The target is L0084, a protein from bacteriophage 933W; the sequence used here may be a single domain of it. Its binding site spans helices, strands and loops, and mixes hydrophobic patches with charged side chains.

Target sequence: MALPDIDLVRIRRWCDARVPEQLWEQVKIEADVEARHVTIVEVRPPWDGQGDHTRFPIARLRYTQTTGLWSLYWRDRNLKFHAYDIPPTPTVQVLLDYIDDSGDPIFFG

The binder is a helical miniprotein of 76 residues that meets this site with its second and third helices.

Starting binder sequence: SLREREKNIVKQELLAIISEYEEELKKLSDPGARFTKKSELKATVRNKIFDFAESAEEIMEIYNYIKEKFERVMRQ

A model of the two together, with the target as the first chain:
């Protein structure tokens, strides 16, 4: 696995802390882990109770193994991810805190 | 321009949406219900800005316009 396990624990813990557990049937934040990035998604039940839960990408954290740095990505209206203008960091928590504290609507989850 | 006119409409629609949510929040005393309502407002604001904006600059312009009212409601 290319992604550091300790960082995955931090990301998943951050996601779980977004919504009180008793409300997870109504809204939940999850980490979709892939080989080189983690996509933070907002999960909601379908509006009319039919079909699958909706999964809205809030942010993406990309890890570059050669540098050991995490980068923050934002999603445009066409579902394409772009690098956000924040320095890459070896400390993923810095990016998670930024998502929390920035007040930037791009990351509202 | 037509783009600027459309942007101003989005700004006004966002303010109206925030006001509607503020009124609904006043009716709710249960902390879980209030959390869920605020979560819905946040997602609605995000989605409406994203459906219109074509750049990070437009996202921030629209958000800055409604920010004071939005943040005041979210603090309730």
């Amino acid at each position: 696995m290319a992604l550091p396990d300790i960082d995955l624990v931090r990301i998943r813990r951050w996601c779980d802390a977004r919504v009180p557990e008793q409300l997870w049937e109504q809204v939940k934040i999850e980490a979709d882990v892939e080989a080189r990035h983690v996509t933070i998604v907002e999960v909601r039940p379908p509006w009319d109770g039919q079909g699958d839960h909706t999964r809205f990408p809030i942010a993406r954290l990309r890890y570059t193994q050669t540098t050991g740095l995490w980068s923050l990505y934002w999603r445009d209206r066409n579902l394409k991810f772009h690098a956000y203008d924040i320095p890459p960091t070896p400390t993923v928590q810095v990016l998670l805190d930024y998502i929390d504290d920035s007040g930037d609507p791009i990351f509202f989850g | 321009s037509l783009r600027e006119r459309e942007k101003n409409i989005v700004k006004q629609e966002l303010l109206a949406i925030i006001s509607e949510y503020e009124e609904e929040l006043k009716k709710l005393s249960d902390p879980g219900a209030r959390f869920t309502k605020k979560s819905e407002l946040k997602a609605t604001v995000r989605n409406k800005i994203f459906d219109f904006a074509e750049s990070a600059e437009e996202i921030m312009e629209i958000y800055n316009y409604i920010k004071e009212k939005f943040e005041r409601v979210m603090r309730q």

All structures and binding outcomes here are computed predictions, not measurements. Each variant is built on the best design so far and compared with it, and its mutations are carried forward only where stated.

## R46A

Does R46A improve or worsen predicted binding? It worsens it greatly. In the starting binder, R46 on helix 2 forms a salt bridge with target E42, lies against target F56 and F108, and hydrogen-bonds to the F108 backbone. Alanine has neither the charge nor the reach for this, and the variant cannot be placed reliably on the target.

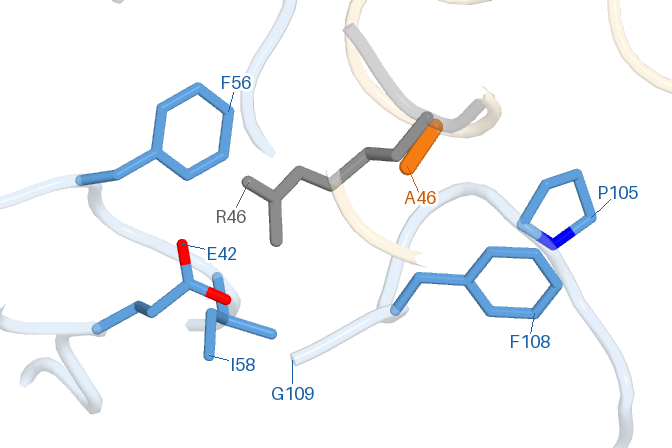
R46A laid onto the earlier design's pose, with the old side chain gray, the new one orange and target residues, including E42, F56 and F108, blue. Only one of the repeated predictions is pictured each time, with dashes for its possible hydrogen bonds; some don't hold up in repeat predictions, and the text doesn't count them.

## R46V

Would one expect R46V to bind less well than the starting design? Yes, far weaker binding is expected. Valine offers more hydrophobic surface than alanine, but again no dependable binding pose emerges. A short, neutral side chain probably cannot replace arginine's links to target E42 and F108.

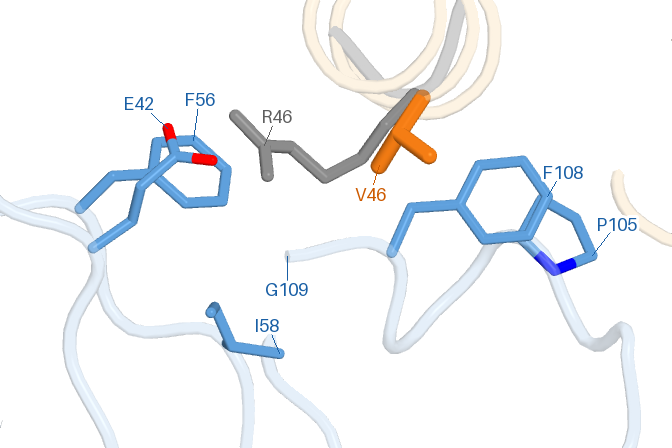
R46V laid onto the earlier design's pose, near target E42, F56 and F108.

## T36L

Is predicted binding gained or reduced with T36L? Gained, by a large margin. Threonine at this helix 2 position hydrogen-bonds to target Q26, whereas leucine rests against both L23 and Q26 of the target. Covering that surface seems to be worth more than a hydrogen bond that water could also supply. T36L is carried forward.

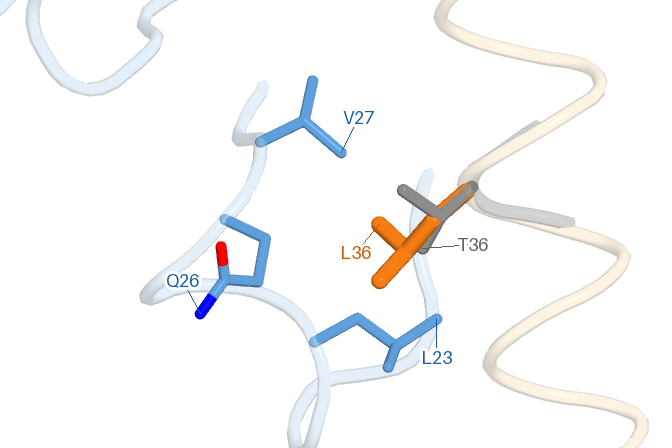
T36L with target L23, Q26 and V27.

## A43E

Does A43E help or hurt binding in the model? It hurts. Binder A43, on helix 2, only grazes target E42 and R44. Glutamate forms a salt bridge with R44, and binder K42 gains a hydrogen bond to the backbone of target G109. However, the new negative charge sits close to target E42, and repulsion may outweigh the gains.

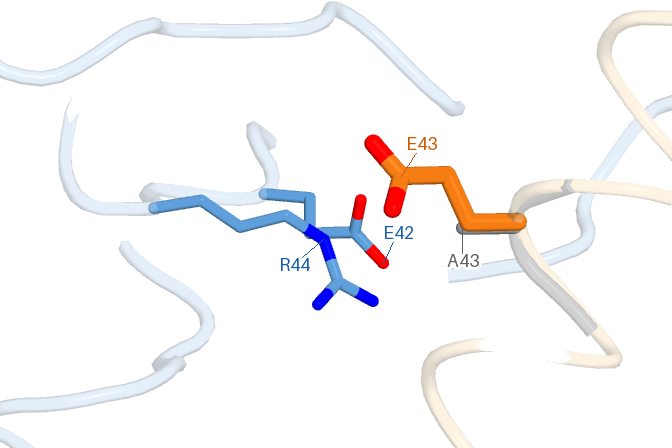
A43E with target E42 and R44.

## M60F

Should M60F bind less well than the best design so far? Yes, weaker binding is predicted. Methionine on helix 3 sits against target P105, which phenylalanine hardly contacts. Binder V45 now meets target F108, but binder R46 loses its hydrogen bond to that residue's backbone. A rigid ring may fit here less easily than a flexible chain.

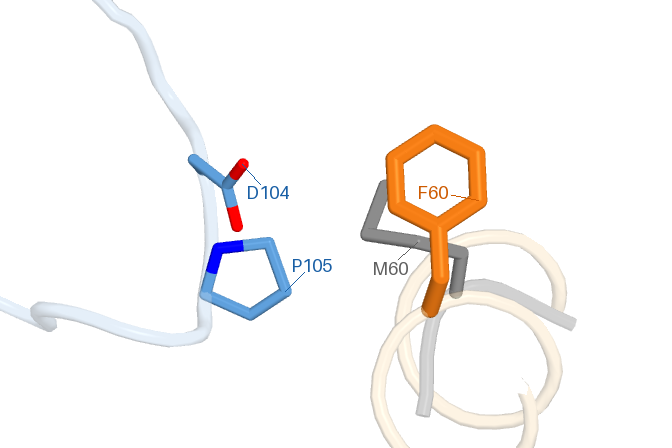
M60F with target D104 and P105.

## A53Q/Y63I

Is modelled binding gained or reduced with A53Q/Y63I? Reduced. In the binder's loop, Q53 turns a marginal contact with target R77 into a backbone hydrogen bond, and binder K42 bonds to the backbone of target G109. On helix 3, I63 keeps tyrosine's contact with target P105 but loses F108, and binder M60 loses its hold on P105. Poorer packing is a plausible cause, although neither mutation is tested alone.

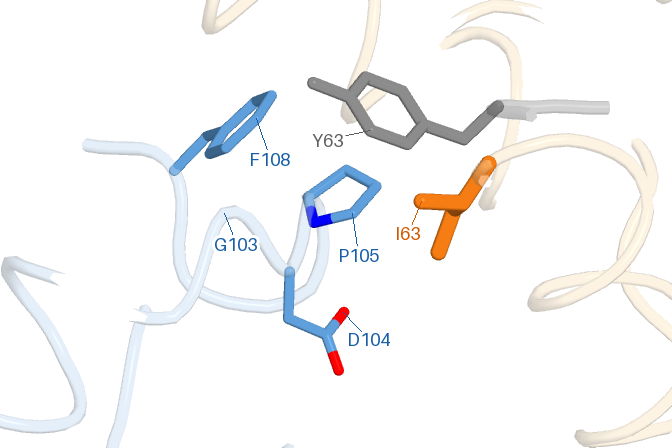
Y63I with target D104, P105 and F108.

## N47F

Does N47F improve or worsen computed binding? It worsens it. Asparagine on helix 2 just brushes target F56, and phenylalanine finds no lasting contact despite that aromatic neighbor. So small a change in contacts does not explain the decline.

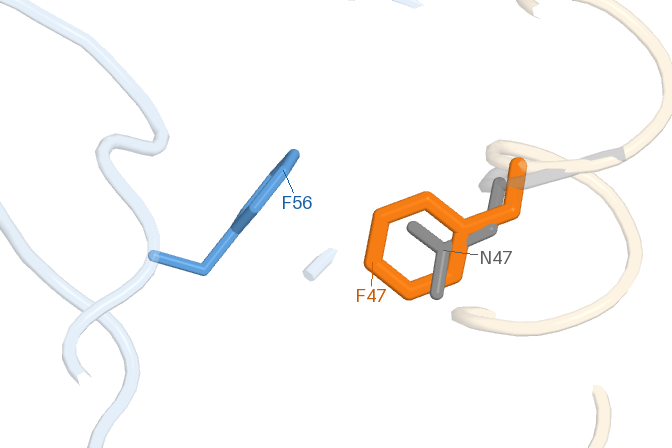
N47F with target F56.

## A43R

Would one anticipate weaker binding from A43R? Yes, that is the prediction. Unlike alanine, arginine presses against target R44, bringing like charges together. Binder S39 loses its backbone hydrogen bond to R44, while target R77 loses its hydrogen bond with binder F52 and its salt bridge with binder E54. Since either charge fares poorly at position 43, the target's E42 and R44 may leave room only for something small and neutral.

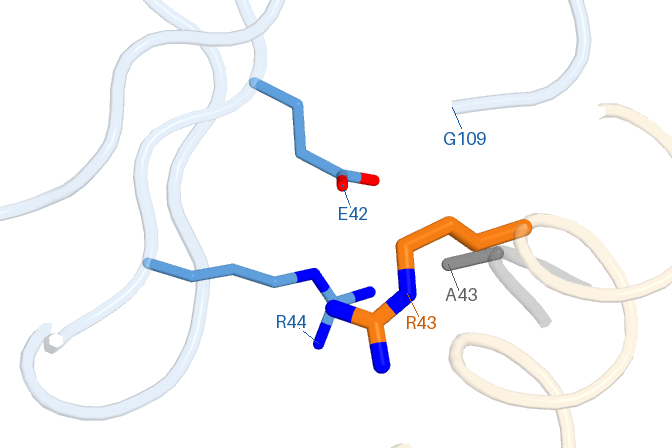
A43R with target E42, R44 and G109.

## R46W

Does predicted binding rise or fall with R46W? It falls sharply, and the model finds no convincing pose. Tryptophan could in principle lie against target F56 and F108, but it cannot form arginine's salt bridge with target E42. With small, branched and bulky replacements all faring badly, the position appears to need arginine's combination of charge and reach.

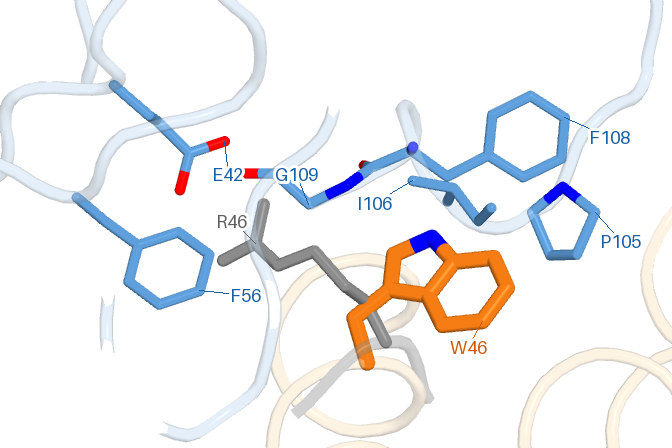
R46W with target E42, F56 and F108.

## F35M

Does F35M improve or worsen modelled binding? It makes it far worse. Phenylalanine on helix 2 covers target V19, P20 and L23, and methionine touches the same residues, so the contacts alone do not account for the loss. A flat, rigid ring may match this patch more closely than a flexible chain.

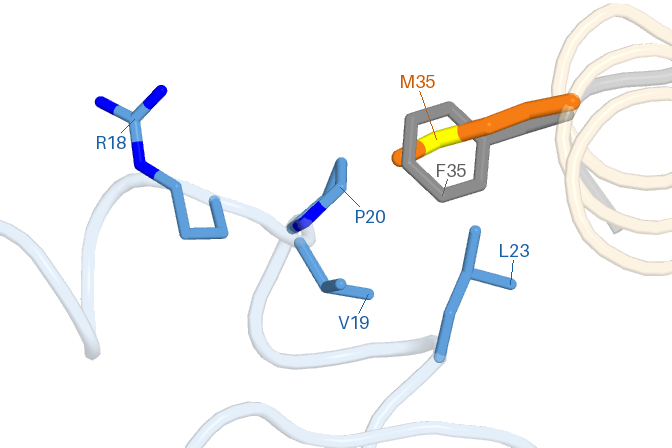
F35M with target V19, P20 and L23.

## N47S/D51A

Is N47S/D51A expected to bind less well than the best design so far? Yes, the prediction is weaker binding. Both positions lie on helix 2. Serine gives up asparagine's faint contact with target F56, alanine keeps the backbone hydrogen bond to target R77, and binder V45 gains contact with target F108. These changes offer no clear explanation, and the loss cannot be assigned to either mutation.

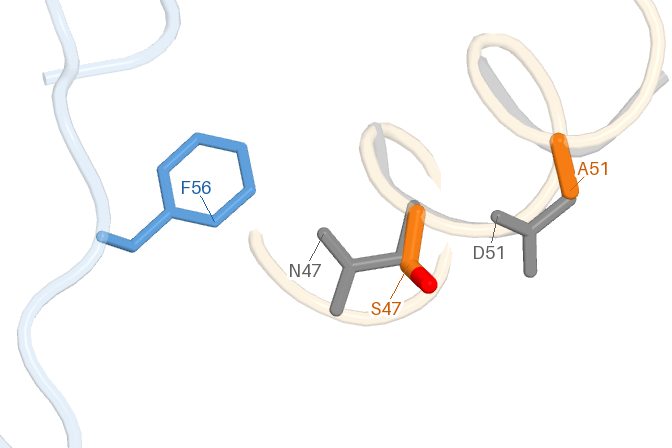
N47S/D51A with target F56.

## A43M/D51E

Is computed binding gained or reduced with A43M/D51E? Reduced. Methionine leans on target R44, which alanine scarcely reaches, and E51 preserves the backbone hydrogen bond to target R77. Binder V45 picks up target F108, but binder F52 loses its backbone bond to R77. The result fits a preference for a small residue at position 43, though D51E may contribute.

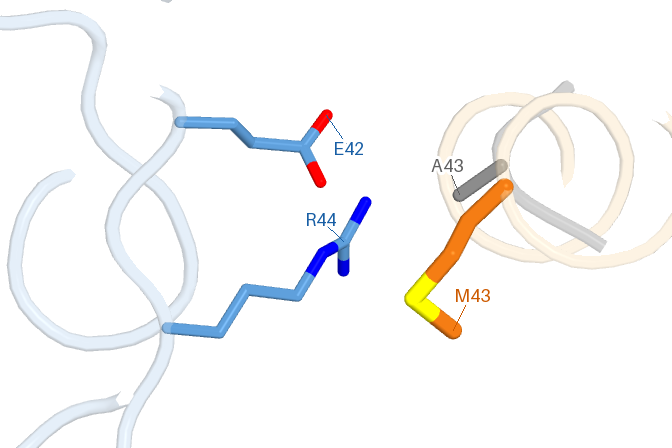
A43M with target E42 and R44.

## S39A

Does S39A strengthen or weaken predicted binding? It weakens it. Serine on helix 2 holds target R44 through both backbone and side-chain hydrogen bonds. Alanine retains only the backbone bond, so the likely cost is losing the hydroxyl with no new packing in return.

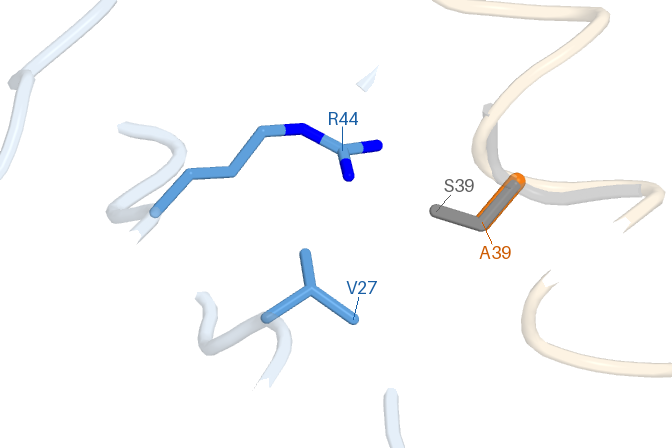
S39A with target V27 and R44.

## D51N/M60R

Would one anticipate D51N/M60R to bind less well than the best design so far? No, better binding is predicted. R60 keeps methionine's contact with target P105 and adds a salt bridge to target D104, while N51 maintains the backbone hydrogen bond to target R77. Binder K42 bonds to the backbone of target G109, and binder V45 meets target F108. Against this, binder R46 loses its bond to the F108 backbone and sits near the like charge of target R44.

The new salt bridge is a plausible source of the gain, but the two mutations are not tested separately. Both are carried forward alongside T36L.

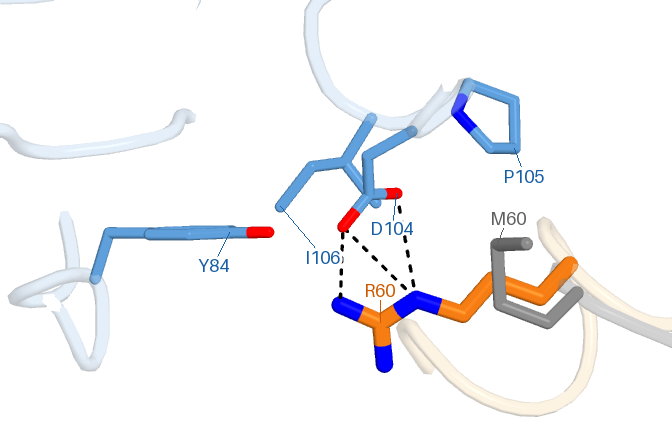
M60R with target Y84, D104, P105 and I106.

## F35Q

Is predicted binding gained or reduced with F35Q? Reduced. Glutamine still reaches target P20 and L23 but loses V19, and binder K42 no longer bonds to target G109. A polar amide is a poor match for this hydrophobic patch, and together with F35M the result suggests that the ring itself matters.

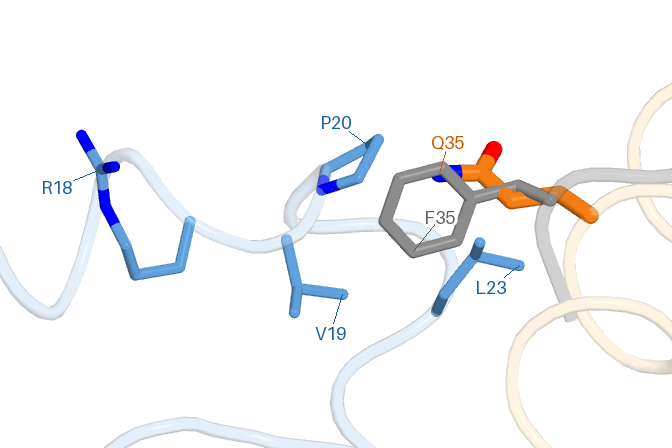
F35Q with target V19, P20 and L23.

## I18F/F50Y

Does I18F/F50Y improve or worsen binding? Neither; it looks about neutral in the model. Position 18, on helix 1, makes no persistent target contact before or after. On helix 2, F50 lies against target F56 and I106, whereas tyrosine lies against target F56 and R75 and hydrogen-bonds to the I106 backbone. This may be an even trade, and neither mutation is kept.

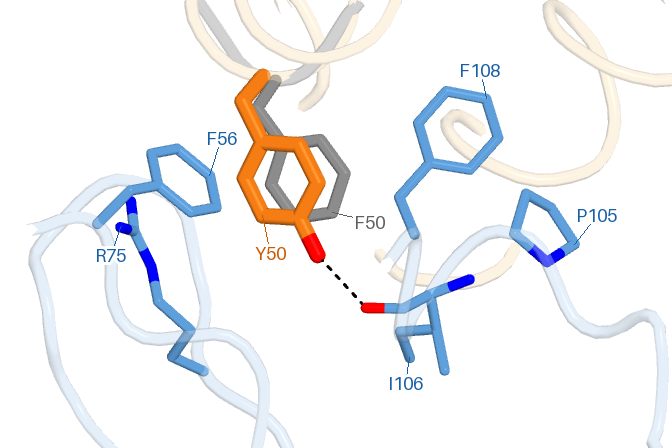
F50Y with target F56, R75 and I106.

## S39F

Would one expect S39F to weaken binding? No, comparable binding is expected. Phenylalanine exchanges serine's hydrogen bonds to target R44 for packing against target V19, V27 and E42. Binder E40 forms a salt bridge with R44, and binder R46 is no longer close to that positive charge, but binder K42 and F50 lose their contacts with target G109 and F56, respectively. Gains and losses seem to cancel, and serine stays.

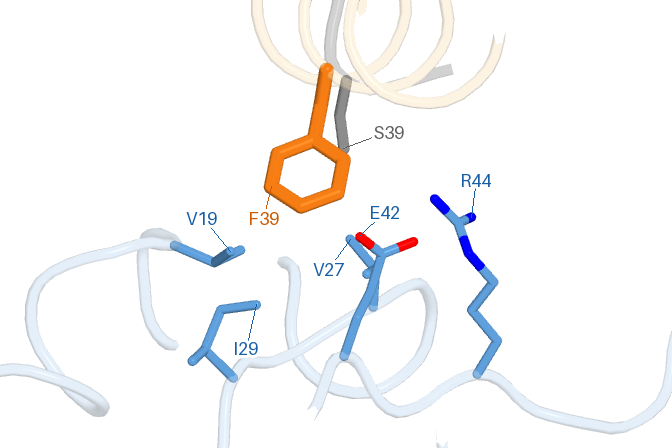
S39F with target V19, V27, E42 and R44.

## F50N

Does modelled binding rise or fall with F50N? It falls. Phenylalanine sits against target F56 and I106, while the smaller, polar asparagine only skims them and target R77. Binder R46 regains its bond to the target F108 backbone and is clear of target R44, but binder K42 and V45 lose their contacts with target G109 and F108, respectively. Given that tyrosine appears tolerated, lost aromatic packing is the likely cause.

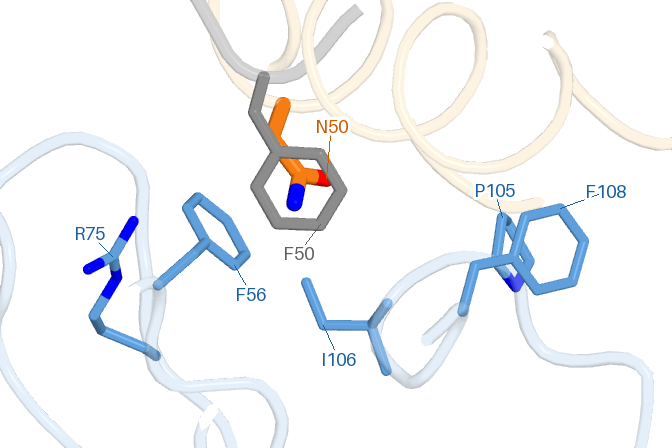
F50N with target F56, I106 and F108.

## S39W

Does S39W improve or worsen predicted binding? It improves it. Tryptophan gives up serine's hydrogen bonds to target R44, spreads across target V19, V27, I29 and E42, and hydrogen-bonds to E42. Its reach to I29 and its indole NH, both absent with phenylalanine, may explain why this ring brings a gain. S39W is kept.

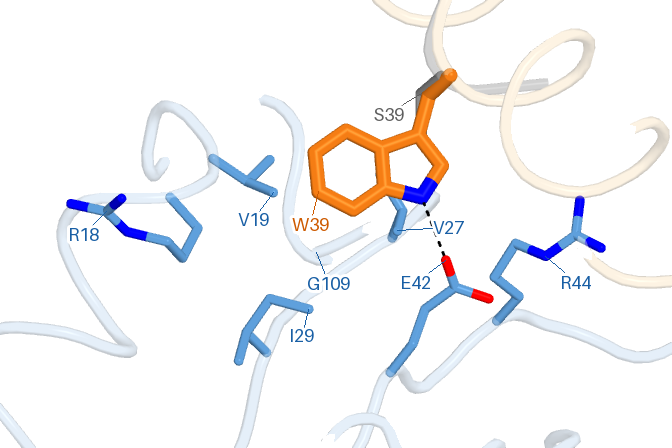
S39W with target V19, V27, I29, E42 and R44.

## What this target wants

The best design overall carries T36L/S39W/D51N/M60R. It is predicted to bind far better than the starting design, and its interface is modelled with confidence.

Final binder sequence: SLREREKNIVKQELLAIISEYEEELKKLSDPGARFLKKWELKATVRNKIFNFAESAEEIREIYNYIKEKFERVMRQ

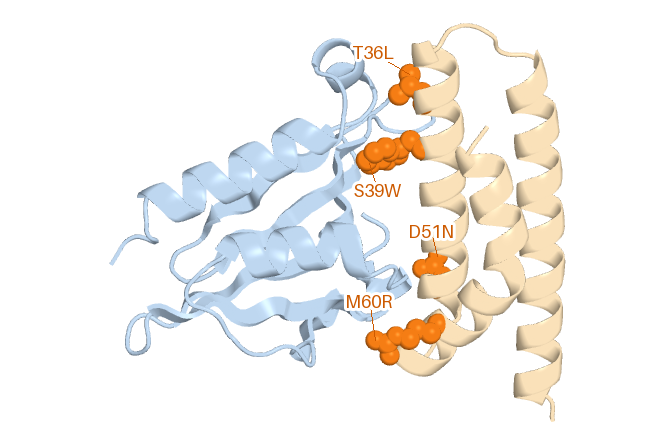
The whole final complex, with the target pale blue, the binder pale orange and the side chains that differ from the start as orange spheres.

The predictions favor a helix 2 anchored by arginine at position 46, paired with target E42 and lying against target F56 and F108. They also favor covering the target surface around V19, L23, V27 and I29 with phenylalanine at binder position 35, leucine at 36 and tryptophan at 39. Binder position 50 does best with an aromatic ring beside target I106.

On helix 3, the favored design has tyrosine at 63 against target P105 and F108, and arginine at 60 reaching target D104, although the evidence for each comes from paired mutations. Target R77 is held by backbone hydrogen bonds with binder N51 and F52 and a salt bridge with binder E54.

The predictions argue against replacing binder R46 or F35, putting a long or charged side chain at 43, placing phenylalanine at 47 or 60, or using a small polar residue at 50. At position 39, they favor giving up serine's hydrogen bonds only when ample packing and a new polar contact come in return.